# Substitutions in a nanobody designed against UPF0102 protein HMPREF3293_02274

Target, UPF0102 protein HMPREF3293_02274 from Christensenella: MTDAMRLGKAGENMVCRYVLQKGMKLLARNYRAGKGEVDLIALDGKTVVFIEVKTRSNMNFGTAAEAVGYRKQQILIQTAQRYIAEHRLYDSNIRFDVAEVYPKEGSRLNYIENAFGVN

Starting nanobody (VHH), numbered sequentially along the chain: EVQLVESGGGLVQPGGSLTLSCAASGFISSNNIMAWYRQAPGKKRELVAGITYNGIAIYADSVKGRFTISRDNAKNSVYLQMNSLRAEDTAVYYCAASEGNFISQRTNFDYWGQGTLVTVSS

The predicted pose of the binder on its target:
Amino acid sequence: MTDAMRLGKAGENMVCRYVLQKGMKLLARNYRAGKGEVDLIALDGKTVVFIEVKTRSNMNFGTAAEAVGYRKQQILIQTAQRYIAEHRLYDSNIRFDVAEVYPKEGSRLNYIENAFGVN
Amino acid sequence: EVQLVESGGGLVQPGGSLTLSCAASGFISSNNIMAWYRQAPGKKRELVAGITYNGIAIYADSVKGRFTISRDNAKNSVYLQMNSLRAEDTAVYYCAASEGNFISQRTNFDYWGQGTLVTVSS
């Protein structure tokens, strides 16, 4: 297991704890469908939240959510569509969030709600 | 301007089948969503089925397993194969389209067809 893989796992675990602390319900981790993967899927009230976790080894202050490029956004949206179809959640609101995590810098987390949208 | 033209509606016996077609004219980009809605007398218009440009389909629970949505991107056309039809499927069926990449029951579609009547005789 590489250091990068261990750091990524730690980052995802930090976001899982954050999500639960905020009162969300965890629905899935590392959901894969088609060509895409979503790191975390959670329920925030009646909203299904698709969360991209970005684990960073050093600080990059002020450059948060724009790091998810257009192509990646489209893959995440298609993967979310497959999740909604699989679970018949057609009447749910959906949201795409980005969590930047710095496990080695005091376990700092920058959570961005509605980092990008559909349509 | 985008225009949607439905066809294929008609009178059918319970248990029968129909295929609805909808052709889009005017330019719609290659990032579009298409859907079928229906409205029975005295009821709200409801989503029947939707399909993304890359072919991801969704269905209302009431039609799942009986109806199939498909599309032909070269023709900007969407189809609804309706099998095992029931009296409660009687409605005006509307084709809908928008720019976009995601479909749910909360999607607001920009373009609508005139509707085609499907009557399932009792």
């Amino acid at each position: 297991m590489t250091d990068a893989m261990r750091l990524g796992k730690a980052g995802e675990n930090m976001v899982c704890r954050y999500v639960l602390q905020k009162g969300m319900k965890l629905l899935a981790r590392n959901y894969r469908a088609g060509k895409g993967e979503v790191d975390l899927i959670a329920l925030d009230g009646k909203t299904v939240v698709f969360i991209e976790v970005k684990t960073r080894s050093n600080m990059n202050f002020g450059t948060a959510a724009e790091a998810v490029g257009y192509r990646k956004q489209q893959i995440l949206i298609q993967t979310a569509q497959r999740y909604i179809a699989e679970h018949r959640l057609y009447d749910s609101n959906i949201r795409f969030d980005v969590a930047e995590v710095y496990p080695k810098e005091g376990s700092r987390l920058n959570y961005i709600e509605n980092a990008f949208g559909v349509n | 301007e985008v225009q949607l033209v439905e066809s294929g509606g008609g009178l059918v016996q319970p248990g029968g089948s129909l295929t609805l077609s909808c052709a889009a004219s005017g330019f719609i980009s290659s990032n579009n969503i298409m859907a079928w809605y229906r409205q029975a007398p005295g009821k709200k218009r409801e989503l029947v089925a939707g399909i993304t440009y890359n072919g991801i389909a969704i269905y209302a629970d009431s039609v799942k397993g009986r109806f199939t949505i498909s599309r032909d991107n070269a023709k900007n056309s969407v189809y609804l194969q309706m099998n095992s039809l029931r009296a409660e499927d009687t409605a005006v069926y509307y084709c809908a389209a928008s720019e976009g990449n995601f479909i749910s029951q909360r999607t607001n579609f920009d373009y609508w067809g005139q509707g085609t009547l499907v009557t399932v005789s009792s």

All structures and binding effects described here were computed, not measured.

## Asn101Tyr/Phe102His

With Asn101Tyr/Phe102His in CDR3, predicted binding was far weaker than for the starting design, which remained the current lead. Binder Asn101 had hydrogen-bonded to target Gln74 and the Asn119 backbone, while binder Phe102 had nestled among target Ile77, Ala80, Gln81, Ile84, Ile94 and Val118. The variant could not be placed reliably on the target. A polar histidine probably suited this largely hydrophobic pocket poorly, although the bulky tyrosine may also have contributed.

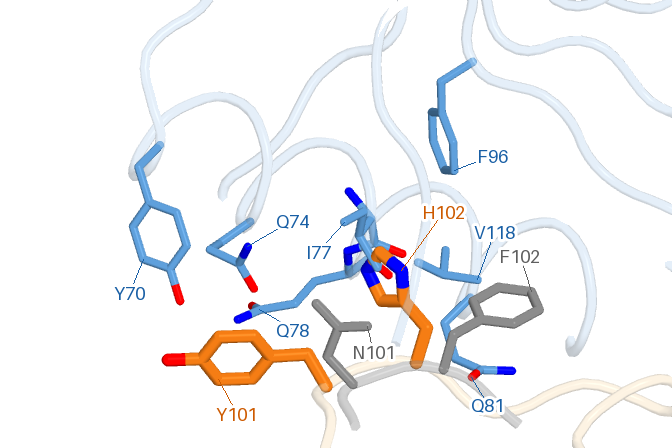
Asn101Tyr/Phe102His laid onto the earlier pose, with old side chains in gray, new ones in orange and target residues, including Gln74, Ile77 and Val118, in blue. Each close-up shows one of several predicted models, with close polar atoms joined by dashes; the text counts only contacts that most of the models share.

## Asn101Arg

Asn101Arg alone gave a better predicted binder, which became the current lead. Arginine kept the hydrogen bond to target Gln74 and the packing against Ile77, exchanged the bond to Asn119 for bonds to the Gly117 and Val118 backbone, and added packing against Gln74 and Val118. Its reach and multiple donor groups probably helped it span the target's helix and C-terminal tail. Elsewhere, binder Arg106 gained a salt bridge with target Asp91 and lost its hydrogen bond to Asn93.

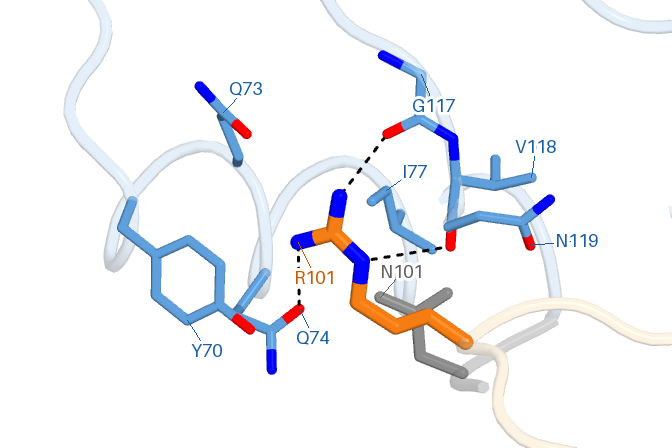
Asn101Arg with target Gln74, Ile77, Gly117, Val118 and Asn119.

## Ile58Val

Predicted affinity fell with Ile58Val in CDR2, and isoleucine was retained. Both side chains rested against target Tyr90, so the contacts did not explain the difference. Valine is one carbon smaller and may have covered the aromatic ring less fully.

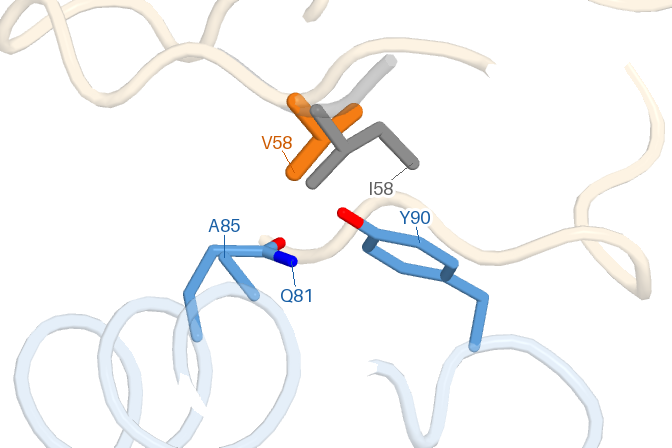
Ile58Val with target Gln81, Ala85 and Tyr90.

## Arg101Asn/Gln105Phe

The CDR3 variant Arg101Asn/Gln105Phe was a far poorer predicted binder than the current lead and was dropped. Binder Arg101 had linked target Gln74 to the tail, and binder Gln105 had lain against target Tyr90, their backbones joined by a hydrogen bond. No dependable binding mode emerged for the variant. Because the starting design had a defined interface with Asn101, the reversion alone seemed insufficient to explain this, suggesting that phenylalanine fitted poorly at position 105.

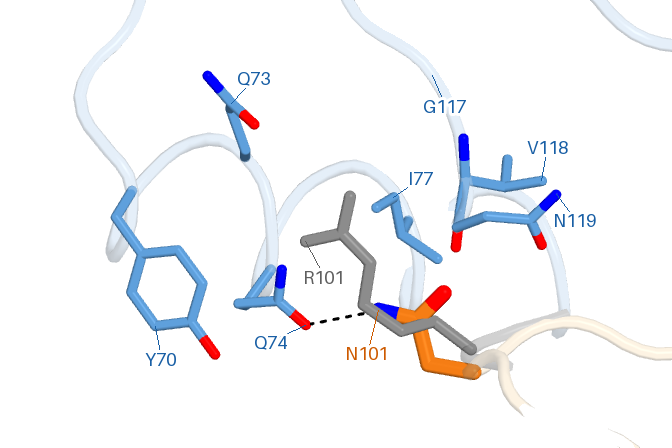
Arg101Asn with target Gln74, Ile77, Gly117 and Val118.

## Ile58Trp/Phe102Val

Ile58Trp/Phe102Val was predicted to weaken binding greatly, and the current lead stood. The modelled complex was too uncertain for new contacts to be assigned. Tryptophan may have been too large where binder Ile58 had met target Tyr90, and valine too short for the pocket lined by target Ile77, Ile84 and Ile94. The two effects could not be separated.

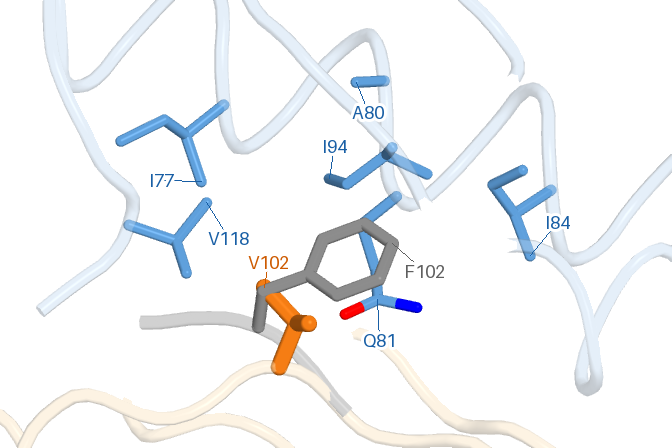
Phe102Val superimposed on the earlier pose, with target Ile77, Ala80, Ile84, Ile94 and Val118.

## Ile56Leu/Gly100Met

With Ile56Leu/Gly100Met, predicted affinity fell sharply, and neither substitution was kept. In CDR2, Ile56 had lain across target Gln78, Gln81 and Arg82, whereas Gly100 in CDR3 had only grazed target Val118 and Asn119. The variant had no well-defined position on the target. Leucine branches differently from isoleucine, and methionine adds bulk while restricting the backbone more than glycine, so either could have disturbed the fit.

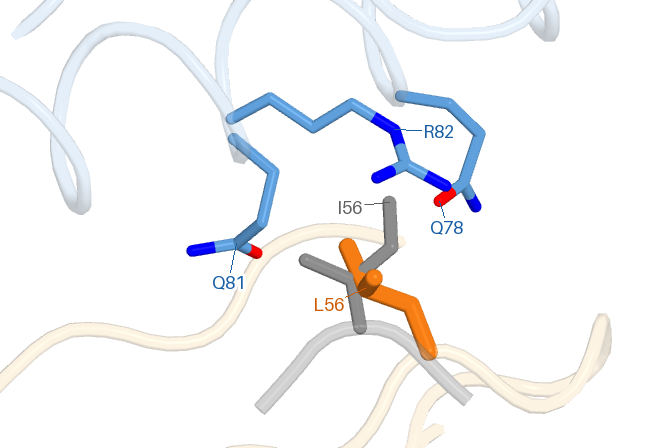
Ile56Leu with target Gln78, Gln81 and Arg82.

## Tyr59Trp/Ser104Trp

Tyr59Trp/Ser104Trp produced a much poorer predicted binder and was set aside. Binder Tyr59 in CDR2 had made only glancing contact with target Arg88 and Tyr90, as had Ser104 in CDR3 with target Tyr90. Losing such light contacts hardly explained why the variant could not be modelled convincingly on the target. One or both indole rings may instead have lacked room.

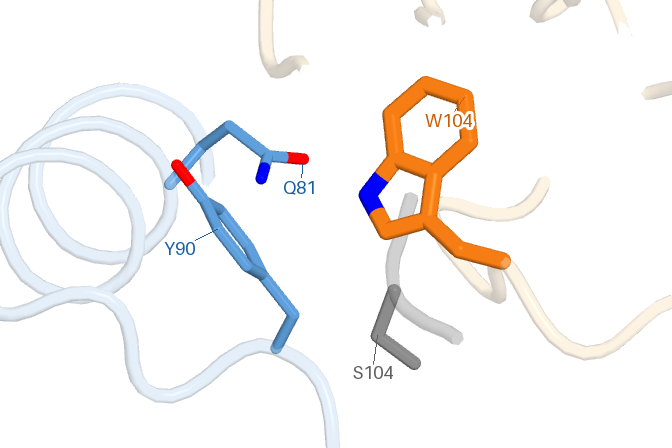
Ser104Trp laid onto the earlier pose, with target Gln81 and Tyr90.

## Ile56His

With Ile56His, predicted binding was far weaker, so the current lead was unchanged. Isoleucine had packed against the target helix at Gln78, Gln81 and Arg82, and no trustworthy arrangement was obtained with histidine. These target residues have polar tips but aliphatic stems, which probably favored the shape and hydrocarbon surface of isoleucine over a flat, polar ring.

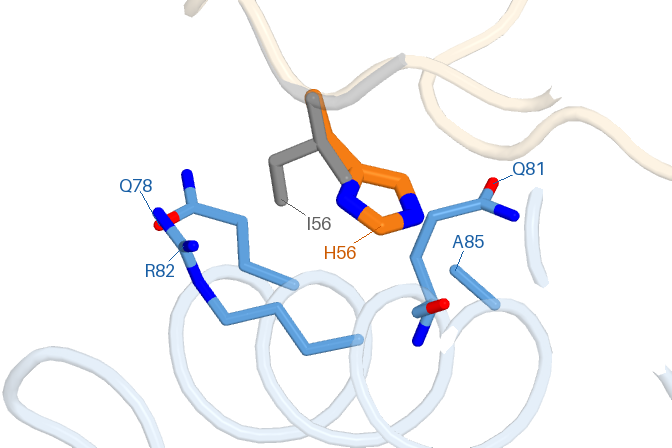
Ile56His overlaid on the earlier pose, with target Gln78, Gln81, Arg82 and Ala85.

## Ser104Val

On its own, Ser104Val was predicted to weaken binding severely and was not adopted. Serine had merely brushed target Tyr90, yet the valine variant lacked a credible bound structure. The contacts offered little explanation, but this part of CDR3 may need a small or polar residue to hold its shape, consistent with the earlier variant containing Trp104.

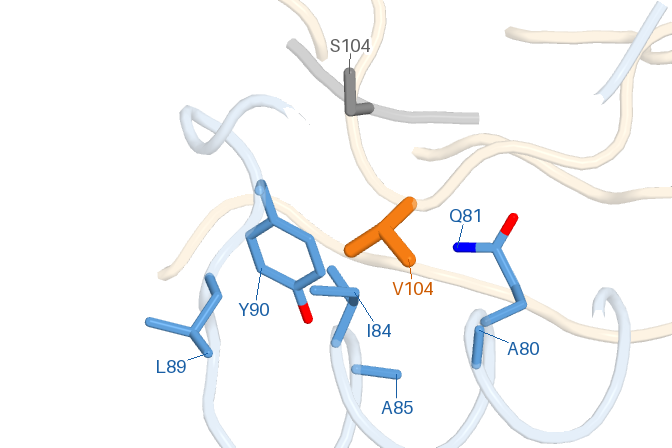
Ser104Val placed on the earlier pose, with target Gln81, Ile84, Ala85 and Tyr90.

## Ile58Leu/Arg101Gln

Ile58Leu/Arg101Gln was a far poorer predicted binder than the current lead and was discarded. Binder Ile58 had rested on target Tyr90, and binder Arg101 had bonded to target Gln74, Gly117 and Val118, but the variant's placement was too doubtful to show what replaced these contacts. The shorter, uncharged glutamine may not have reached the tail, and leucine may have met the tyrosine ring differently. Neither effect was isolated.

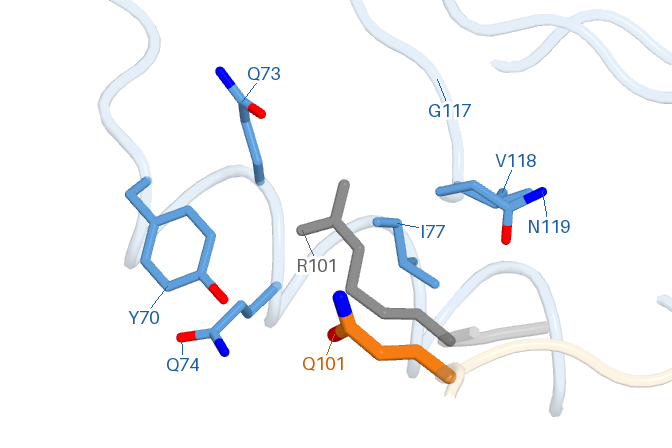
Arg101Gln with target Gln74, Ile77, Gly117 and Val118.

## Tyr59Phe

Tyr59Phe left predicted affinity essentially unchanged and was not carried forward. Phenylalanine kept the marginal contact with target Tyr90 but not that with Arg88, and binder Arg101 gained a hydrogen bond to the backbone of target Asn119. The hydroxyl at binder position 59 therefore appeared dispensable.

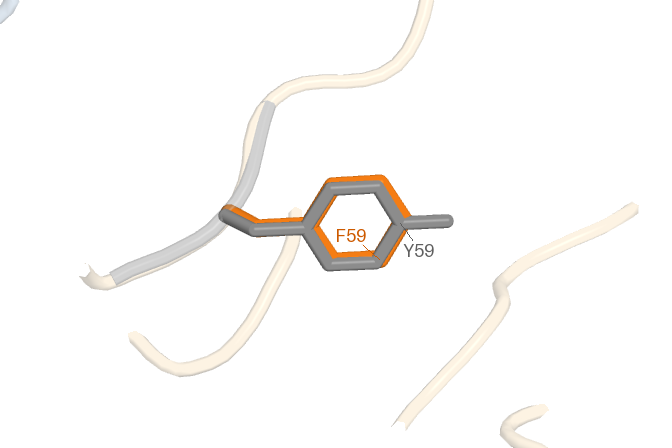
Tyr59Phe, with no target residue near enough to be drawn.

## Ser98Lys

With Ser98Lys in CDR3, predicted affinity rose, and the variant became the current lead. Serine had made no consistent contact with the target, whereas lysine just reached target Asn119. In CDR1, Asn31 also gained a hydrogen bond to target Gln74. So light a direct contact did not readily account for the gain, which may have reflected a small shift of the binder loops or a favorable positive charge near the end of the target chain.

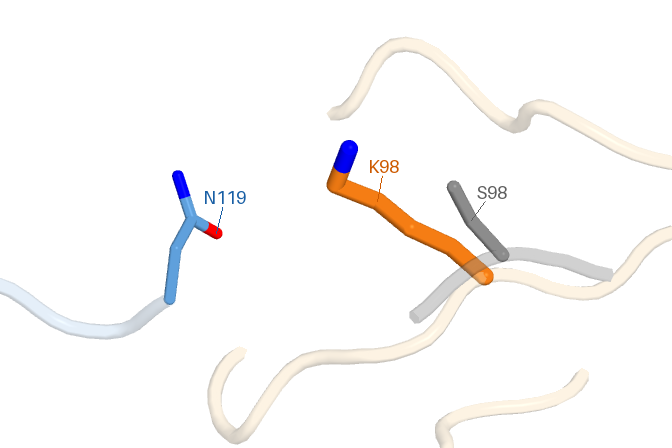
Ser98Lys with target Asn119.

## Ile103Tyr

Ile103Tyr in CDR3 was predicted to weaken binding greatly, and isoleucine was kept. Binder Ile103 had hydrogen-bonded to target Gln81 through its backbone, which tyrosine could in principle also do, yet no reliable complex was obtained. The β-branched side chain may have helped shape the loop that presents the neighboring Phe102, or the larger ring may have been difficult to accommodate.

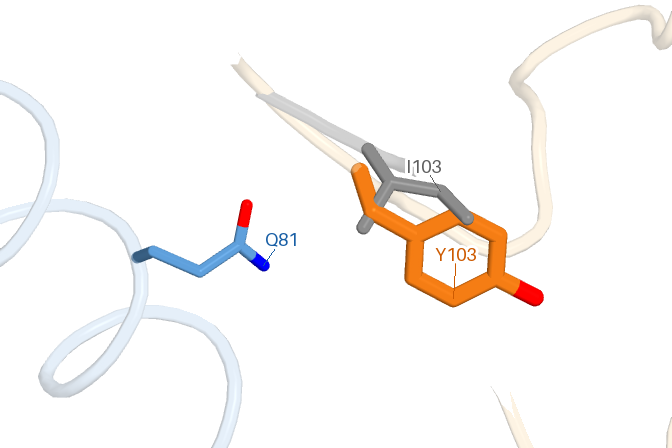
Ile103Tyr with target Gln81.

## Asn54Phe/Tyr59Leu

The CDR2 variant Asn54Phe/Tyr59Leu was predicted to strengthen binding, and both substitutions passed into the current lead. Binder Asn54 had both hydrogen-bonded to and packed against target Gln78, whereas phenylalanine kept only the packing. At binder position 59, tyrosine and leucine made the same backbone hydrogen bond to target Arg88. No new contact explained the gain. A broad ring against the glutamine may have outweighed an exposed hydrogen bond, but the leucine could equally have been responsible.

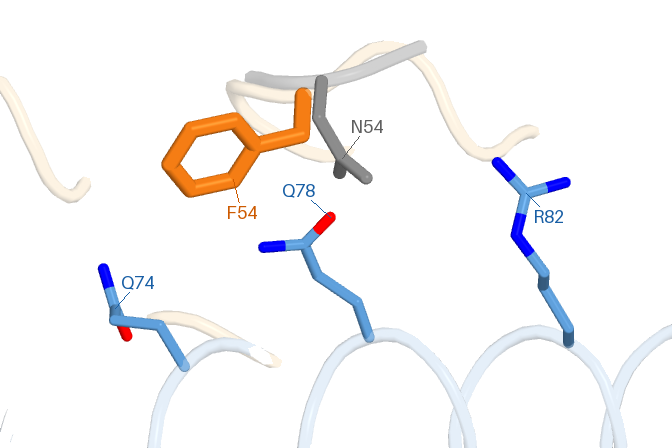
Asn54Phe with target Gln74, Gln78 and Arg82.

## Arg101Gln/Arg106Lys

For Arg101Gln/Arg106Lys, predicted binding was weaker, and both CDR3 arginines were retained. In the current lead, binder Arg101 hydrogen-bonded to target Gln73, Gln74 and the backbone of Gly117 and Val118, while glutamine preserved only the packing against Ile77. Binder Lys106 stayed against target Asn93 but lost the salt bridge with Asp91, although binder Gln105 gained packing on that aspartate. Either loss could have mattered, and positive charge alone appeared insufficient to maintain the salt bridge in this variant.

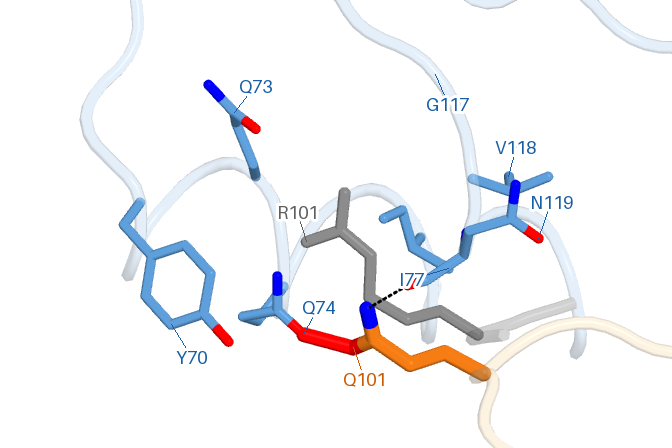
Arg101Gln with target Gln73, Gln74, Ile77, Gly117 and Val118.

## Ile56Glu

Ile56Glu gave a poorer predicted binder and was not kept. Glutamate still lay across target Gln78, Gln81 and Arg82 and added a salt bridge with Arg82, while the backbone of binder Leu59 lost its hydrogen bond to target Arg88. The new ion pair probably did not repay the cost of partly desolvating a carboxylate and giving up the hydrophobic surface of isoleucine.

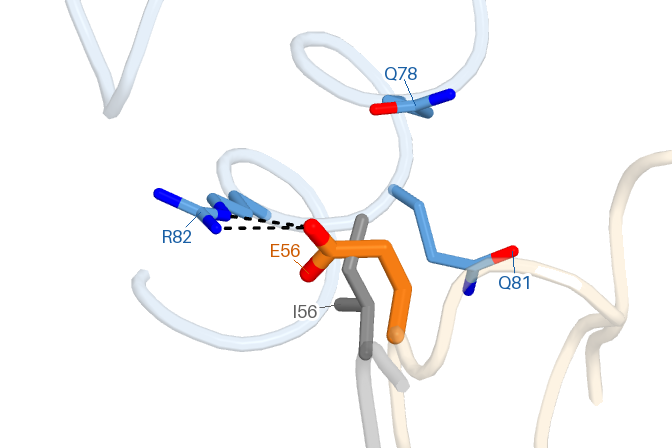
Ile56Glu with target Gln78, Gln81 and Arg82.

## Phe102Ser

With Phe102Ser, predicted affinity fell steeply, and the current lead stood. The phenyl ring had occupied the pocket formed by target Ile77, Ala80, Gln81, Ile84, Ile94 and Val118, and the serine variant found no convincing position on the target. A small polar side chain presumably left the pocket unfilled. This single substitution supported an anchoring role for binder Phe102, in line with the paired variants containing histidine or valine there.

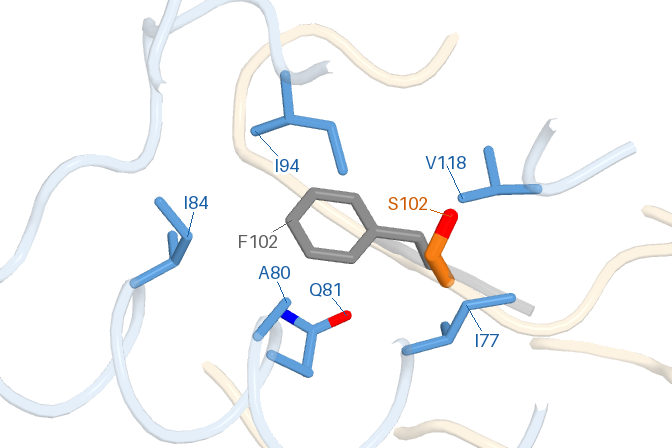
Phe102Ser laid onto the earlier pose, with target Ile77, Ala80, Gln81, Ile84, Ile94 and Val118.

## Ile56Val/Arg101Asn

Ile56Val/Arg101Asn was a much poorer predicted binder and did not replace the current lead. Valine still touched target Gln81 and Arg82 but no longer reached Gln78. Asparagine kept the contacts with target Gln74 and Ile77 and bonded to the Asn119 backbone, but lost the bonds to Gln73, Gly117 and Val118. Binder Gln105 gained packing against target Asp91. Shortening both side chains probably loosened the hold on the helix and tail, although their shares could not be separated.

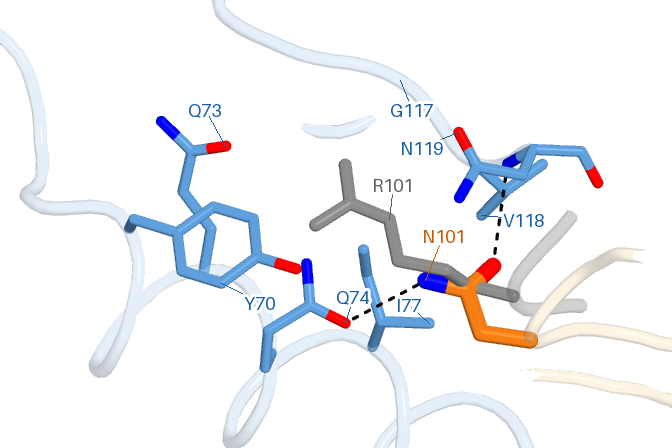
Arg101Asn with target Gln73, Gln74, Ile77, Gly117, Val118 and Asn119.

## Final design and what the predictions favored

The best design overall carried Asn54Phe/Tyr59Leu/Ser98Lys/Asn101Arg. It was a far better predicted binder than the starting nanobody, and its interface was modelled with confidence.

Final nanobody: EVQLVESGGGLVQPGGSLTLSCAASGFISSNNIMAWYRQAPGKKRELVAGITYFGIAILADSVKGRFTISRDNAKNSVYLQMNSLRAEDTAVYYCAAKEGRFISQRTNFDYWGQGTLVTVSS

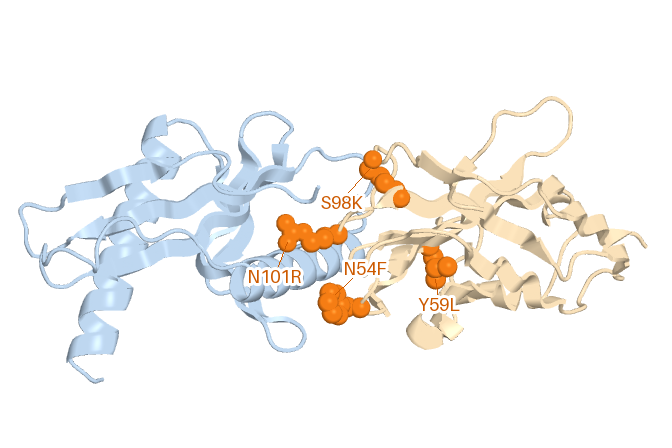
The whole final complex, with the target in pale blue, the binder in pale orange and side chains that differ from the start as orange spheres.

The predictions favored an interface centered on CDR3, with phenylalanine at binder position 102 filling the hydrophobic pocket and arginine at 101 linking target Gln73 and Gln74 to the backbone of the tail. Binder Ile103 and Gln105 added backbone hydrogen bonds to target Gln81 and Tyr90, respectively, and binder Arg106 paired with target Asp91. In CDR2, isoleucine was preferred both at 56, against the target helix, and at 58, against target Tyr90. At the edges, binder Asn31 bonded to target Tyr70 and Gln74, and framework Asp61 formed a salt bridge with target Arg88. Lysine at binder position 98 was favored, as was the combination of Phe54 and Leu59.

The predictions argued against small or polar residues at binder position 102, shorter side chains at 101 or 58, and histidine or glutamate at 56, even when a salt bridge resulted. They also disfavored enlarging Ser104 or placing aromatic rings at 103 or 105, where light or backbone-mediated contacts did not mean that the side chain was free to vary.